The target was the disulfide oxidoreductase YuzD from Bacilli.

Target sequence: MNPEGIFLNGRDVKIEVYGADVICASCVNAPSSKDTYEWLEAAITRKYPDHSFTIDYIDIEQPVGDEERAAIAEQVRNDEFFYPLVRIGDEIVGEGYIRLKPVFAELEKRGFIPSN

Starting minibinder: GPPREEEIRVRILIRRDQEEAREEVVRDVRGQLIRVRVLAVPDGDFVVFQARIRDERDRVQHRFMVVRRPPRDQEIEIVIPVIVN

Folding the sequences together gives this model.
Amino acid sequence: MNPEGIFLNGRDVKIEVYGADVICASCVNAPSSKDTYEWLEAAITRKYPDHSFTIDYIDIEQPVGDEERAAIAEQVRNDEFFYPLVRIGDEIVGEGYIRLKPVFAELEKRGFIPSN
Amino acid sequence: GPPREEEIRVRILIRRDQEEAREEVVRDVRGQLIRVRVLAVPDGDFVVFQARIRDERDRVQHRFMVVRRPPRDQEIEIVIPVIVN
């Protein structure tokens, strides 16, 4: 147990990835929304191994869950955002092609400490 | 009529570490309105562009392109192929 772990009081961080299966027949090597979800989970786990979070994939054509998730899925279907759309808490951290820097910045703002 | 490919040209500002979005409305050769939304995401040495094209019948096409990032912040023109009917 790391003694400094005490100052890292557990924060339950909820991450959502709103996605769709197939985007573009003419796009070579474009990542799918599921690829983004998987990579994001792996990248966060690797950088912040001492922090817990949840990450949920929401299919924009069949959103399950509450009214807020359904409303966001509708916005993505209506071209208000590109998918995959990534939220941490209520903050959108990226749309379409997701960069890790904004994701990590938001997690650190919420108290995540990188392992090095 | 039969489907055909047209090109839409969009000018969009590229900045080193900021995403940029642009929306335009253009007319195809037959006068149909086409709404285009473009997102540019800089990532290291390259910029990822995504475009969503919506016609008057609400039919949607997507494009994904990767280009080398320009050496300084500047506006560039991108060419987006679209299928029109």

Every structure and effect described here came from computing and comparing predicted complexes, and none was measured.

Round 1 made the binder edits L39I, A51M and F64L. Leu39 had rested on target Phe82 and Glu95, Ala51 had grazed Phe82, and Phe64 had covered target Cys27, Ala30 and Pro31. Predicted affinity decreased sharply. No reliable binding pose emerged, and the loss could not be assigned to any one edit.

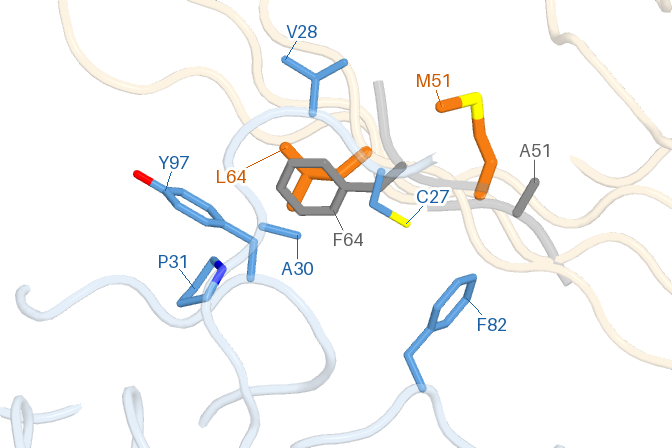
F64L and A51M near target Cys27, Pro31 and Phe82, with old side chains gray, new ones orange and target residues blue. The close-ups each come from a single predicted structure, whose polar contacts are dashed; the text goes by what most predictions agree on, which may be fewer bonds.

Round 2 paired E19W with V48L. The binder's loop residue Glu19 had formed a salt bridge with target Arg99 while lying near the like-charged Glu95, and Val48 had leaned on target Tyr97. The variant greatly underperformed in silico. Its placement was uncertain; either larger side chain may have crowded the interface.

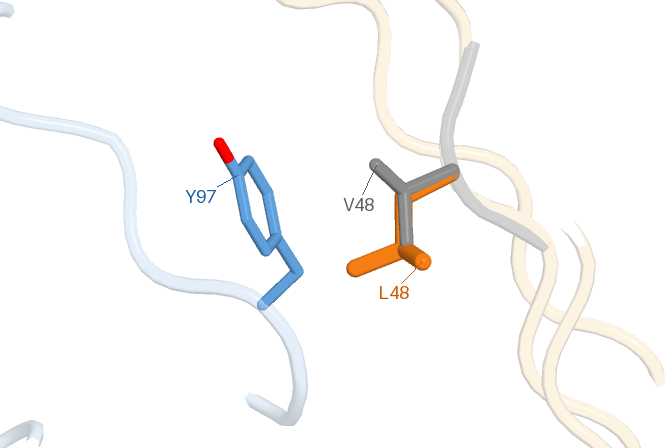
V48L beside target Tyr97, overlaid on the parent's pose.

In round 3 came R37Q, L39F and P42I, all on the binder's third strand. Arg37 had paired with target Glu95 and, like Leu39, touched target Phe82, while Pro42 had brushed target Arg99. The set was predicted to diminish binding severely. No dependable complex formed, perhaps because of the lost charge or the added bulk.

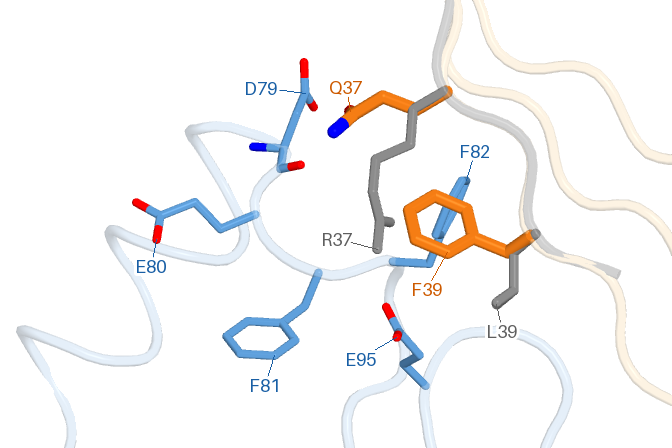
R37Q and L39F near target Phe82 and Glu95, overlaid on the parent's pose.

Round 4 combined V41M and R54K. Binder Val41 had lain against target Tyr97 and Arg99, and Arg54 had made a salt bridge with target Asp79. A large decrease in predicted affinity followed. The pose was unresolved, suggesting that preserving hydrophobicity and charge was not enough when shapes changed.

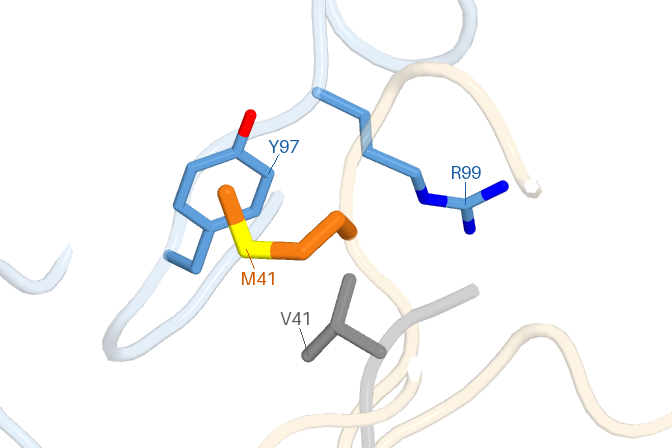
V41M beside target Tyr97 and Arg99, overlaid on the parent's pose.

Round 5 tried D17E and A51L, at binder residues that had only skimmed target Arg99 and Phe82, respectively. The pair underperformed in silico, leaving no trustworthy contacts to explain why.

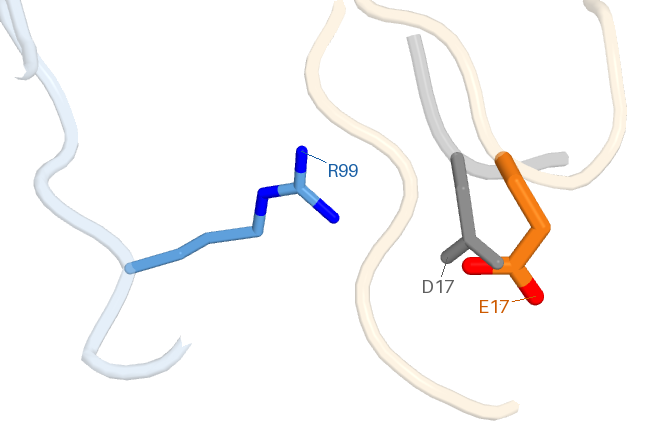
D17E beside target Arg99.

Round 6 introduced L39I, R63A and F64Y. Binder Leu39 had met target Phe82 and Glu95, while Arg63 had grazed, and Phe64 had pressed against, the target loop around Cys27. Predicted affinity decreased. Without a credible pose the cause stayed open, and the starting design remained the parent sequence.

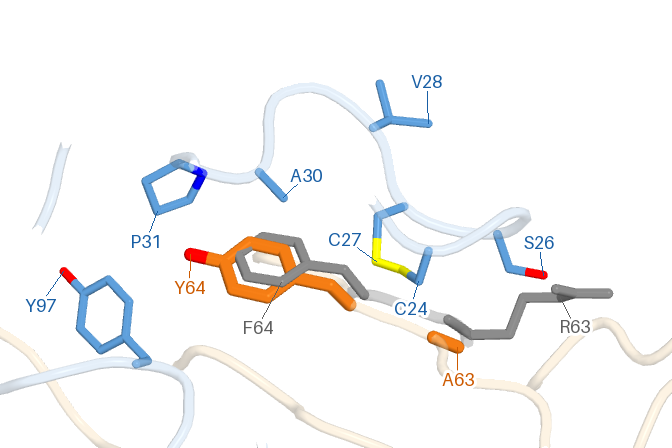
F64Y and R63A near target Cys24, Ser26, Cys27, Ala30 and Pro31.

Round 7 made the single edit E19V, replacing the glutamate near target Glu95 and Arg99. It was predicted to boost binding greatly and entered the parent sequence. Val19 only brushed Arg99, but the backbones of binder Asp17 and Pro42 gained hydrogen bonds to that arginine. These bonds and relief from repulsion by Glu95 probably outweighed the lost salt bridge. Tryptophan had also removed the charge in round 2, where its bulk or the accompanying V48L may have erased the benefit.

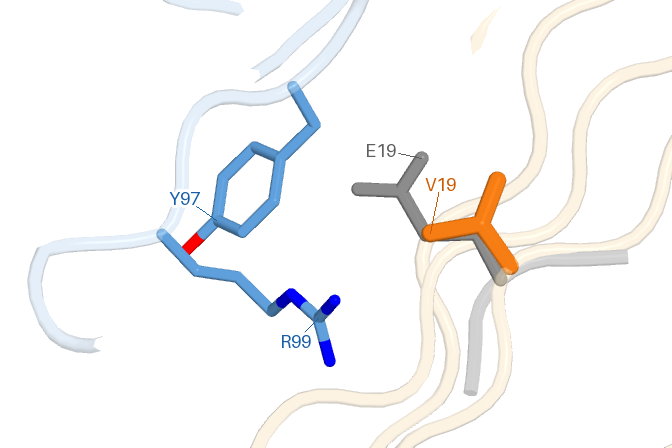
E19V near target Tyr97 and Arg99.

Round 8 brought V38I, P42A and Q50L. Binder Val38 had grazed target Phe82, Pro42 had bonded to target Arg99, and Gln50 had lain on target Phe82 and Gly96 while hydrogen-bonding to the Tyr97 backbone. The variant underperformed in silico. Leu50 kept the packing but could not supply that bond. Binder positions 17 and 42 also lost their bonds to Arg99, as did Arg54 to the target Arg77 backbone, so thinner polar contact was the likely cause.

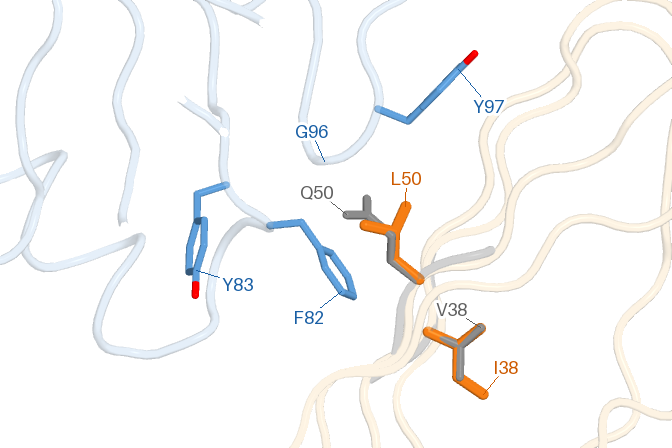
Q50L and V38I near target Phe82, Gly96 and Tyr97.

Round 9 tested F64L alone, exchanging the ring that covered target Cys27, Ala30 and Pro31. This was predicted to diminish binding. Leucine retained only Cys27, and binder Asp17 lost its bond to target Arg99. The smaller side chain apparently spanned too little of the loop.

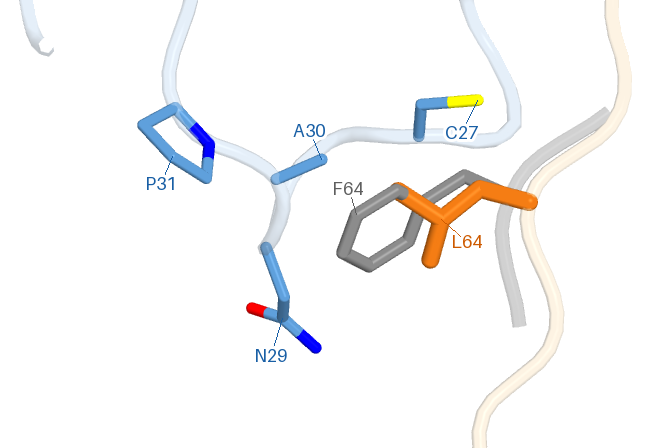
F64L beside target Cys27, Ala30 and Pro31.

Round 10 comprised I14R, F46Q and R63S. Binder Ile14 and Phe46 had lacked lasting target contacts, and Arg63 had lightly touched target Ser26 and Cys27. There was a decrease in predicted affinity. Ser63 hydrogen-bonded to Ser26 and Gln46 skimmed target Tyr97, but binder Asp17 again let go of target Arg99, which may have mattered more.

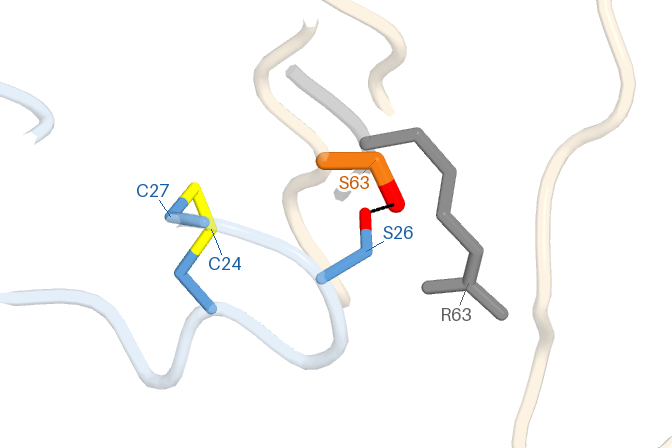
R63S near target Cys24, Ser26 and Cys27.

In round 11, Q50Y replaced the binder glutamine lying among target Phe82, Gly96 and Tyr97. The design underperformed in silico by a wide margin. It could not be placed reliably, plausibly because a rigid aromatic ring did not fit where a slender amide had reached the target backbone.

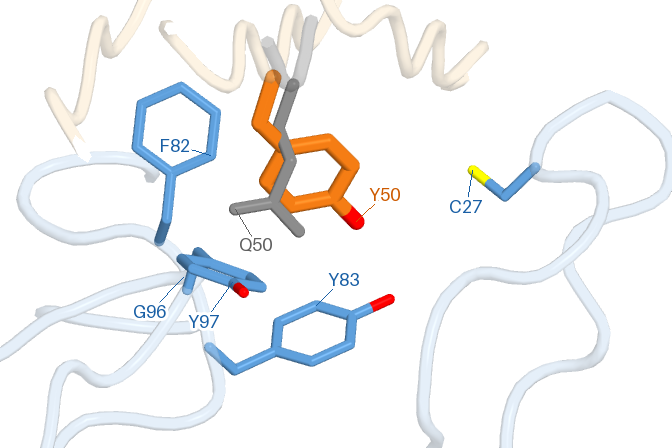
Q50Y among target Phe82, Tyr83, Gly96 and Tyr97.

Round 12 joined I12F, D17E and A21V. Of these binder residues, only Asp17 had held the target consistently, through its backbone bond to Arg99. Predicted affinity increased, and all three edits were carried forward. Glu17 added a salt bridge with Arg99, Val21 settled against target Phe82, and binder Leu39 reached target Gly96; Phe12 made no regular contact. Longer acidic reach and fuller hydrophobic packing could both have helped, though neither was isolated and D17E had also been part of the losing pair in round 5.

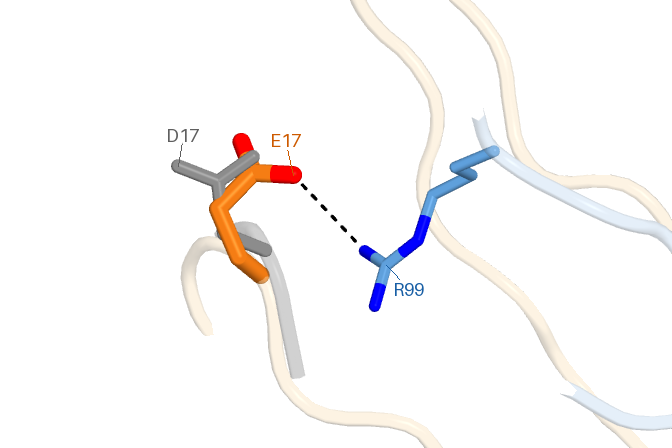
D17E next to target Arg99.

Round 13 applied F46R at a fourth-strand binder position with no persistent target partner. Predicted affinity was essentially unchanged, and the edit was not kept. Arginine found no partner either, which probably explained the indifference.

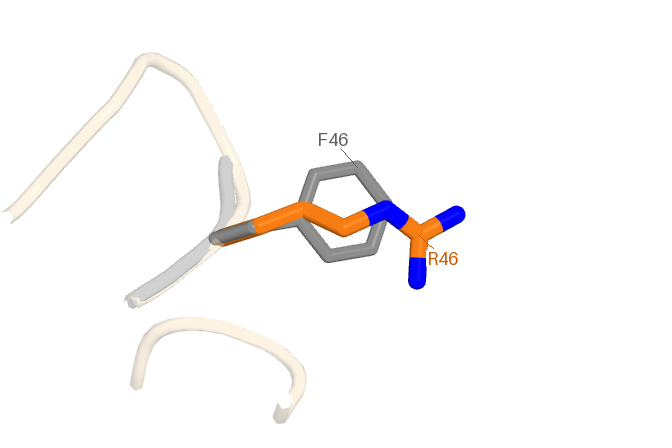
F46R, with no target residue close enough to draw.

Round 14 made V26I, F64R and Q74E. Only binder Phe64 had engaged the target, by now at Ala30 and Pro31. The variant ran level with the parent sequence in silico and was set aside. Arg64 lay against target Cys27 and Ala30, its backbone bonding to Ser26, while binder Gln50 and Arg52 gained bonds to the backbones of target Tyr97 and Phe81. These gains may have offset the missing ring.

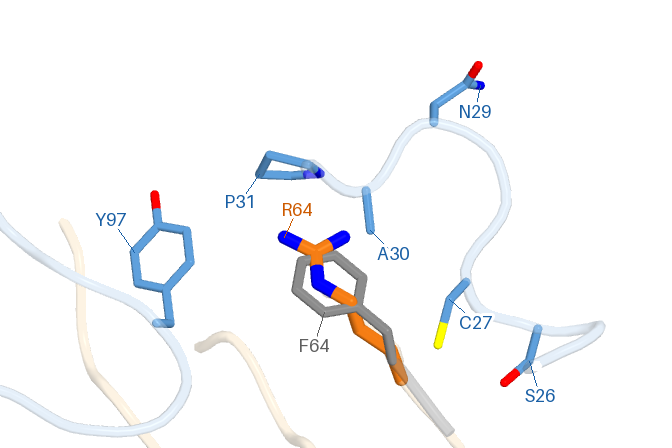
F64R near target Ser26, Cys27, Ala30 and Pro31.

Round 15 combined E17P, V38F and R52G. Binder Glu17 had held target Arg99, Val38 had brushed target Phe82, and Arg52 had rested on Phe82 while pairing with target Asp79. Predicted affinity decreased steeply. No convincing pose remained, plausibly because salt bridges were removed and proline and glycine altered the backbone's preferences.

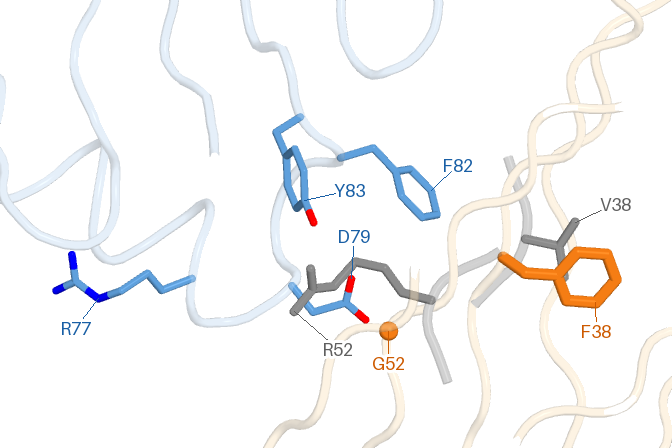
R52G and V38F near target Asp79, Phe82 and Tyr83.

Round 16 coupled L33R, at a binder position without stable target contact, to F64R, where the ring had met target Ala30 and Pro31. Predicted binding held about steady, and the parent sequence stayed. Arg33 found no partner, while the new contacts of round 14 reappeared, again suggesting an even trade.

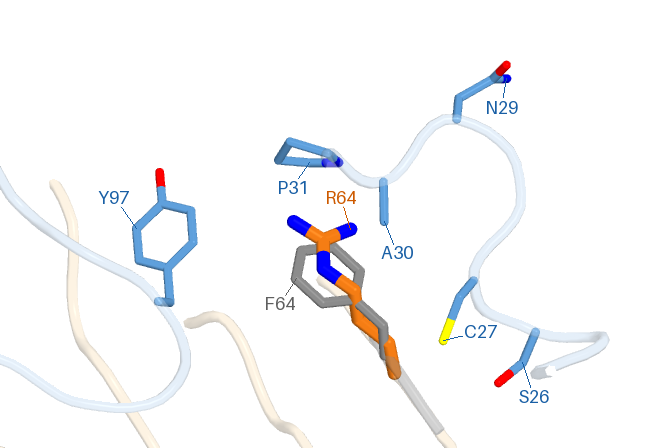
F64R alongside target Ser26, Cys27, Ala30 and Pro31.

Round 17 grouped E17D, P42A and F64R. Binder Glu17 and Pro42 had both bonded to target Arg99, and Phe64 had sat on target Ala30 and Pro31. Together the edits were predicted to diminish binding greatly. Asp17 disengaged, Ala42 merely grazed Arg99, Arg64 lacked its bond to target Ser26, and binder Arg52 left target Phe82, although it and Gln50 gained bonds to the target backbone. Since F64R had been tolerated before, the loosened hold on Arg99 seemed the likelier cause.

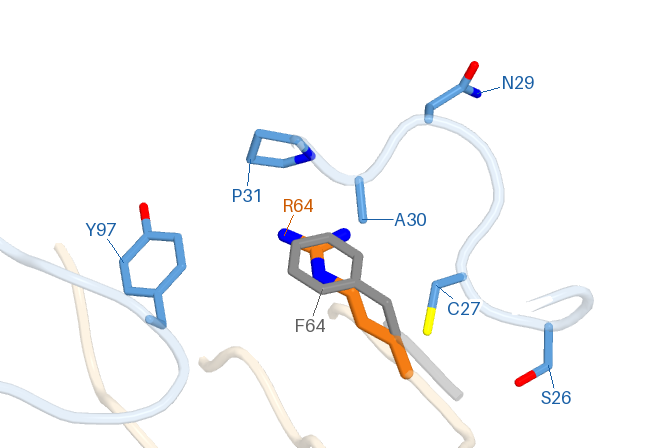
F64R facing target Ser26, Cys27, Ala30 and Pro31.

Round 18 made Q18V in a binder loop and V26I in the second strand, where neither residue had touched the target consistently. The variant outperformed the parent sequence in silico and replaced it. The new residues made no lasting contacts either, so the interface did not explain the gain.

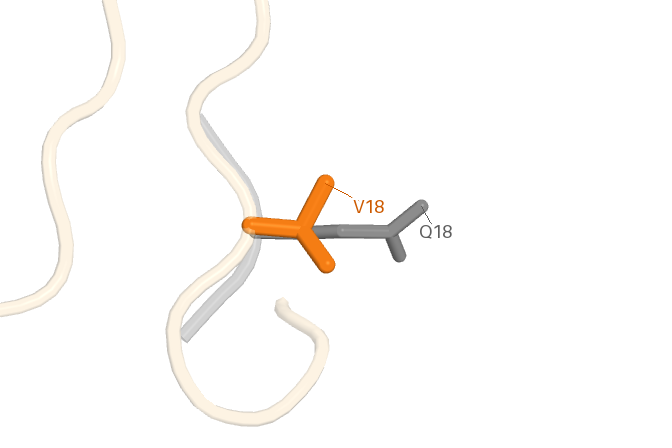
Q18V, with no target residue near enough to show.

The best design carried I12F, D17E, Q18V, E19V, A21V and V26I. It far outperformed the starting minibinder in silico, with a confidently predicted interface.

Final sequence: GPPREEEIRVRFLIRREVVEVREEVIRDVRGQLIRVRVLAVPDGDFVVFQARIRDERDRVQHRFMVVRRPPRDQEIEIVIPVIVN

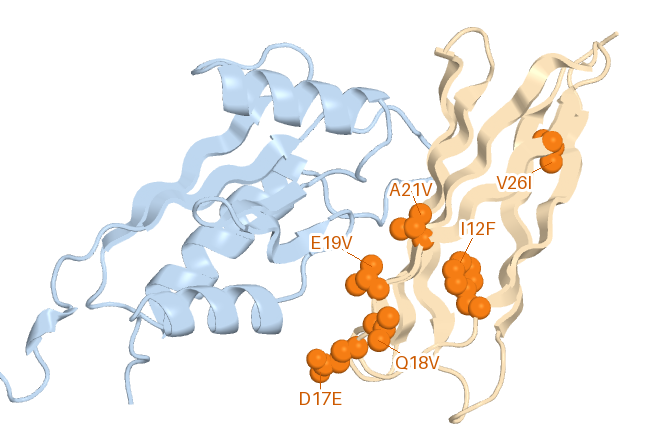
The final complex, with the target pale blue, the binder pale orange and side chains that differ from the start as orange spheres.

The predictions favored a binder whose strands laid modest hydrophobic side chains over the target's aromatic residues: Val21 and Leu39 on Phe82, and Val41 and Val48 on Tyr97, to which binder Asp43 also hydrogen-bonded. Binder Arg37, Arg52 and Arg54 gathered around target Asp79. Target Arg99 was best held by the backbones of binder Glu17 and Pro42, with a small, uncharged valine at position 19; the Glu17 salt bridge did not persist in the final model. Binder position 50 suited a slim, polar glutamine that could reach the target backbone, finally at Gly96. Position 64 suited a side chain that reached target Ala30, as phenylalanine and arginine did.

The predictions disfavored glutamate at binder position 19 near target Glu95, tyrosine at 50 and leucine at 64. They also disfavored combinations that enlarged binder Ala51, reshaped Leu39, Val41, Pro42 or Val48, or replaced the arginines facing Asp79, although those edits were never tested alone.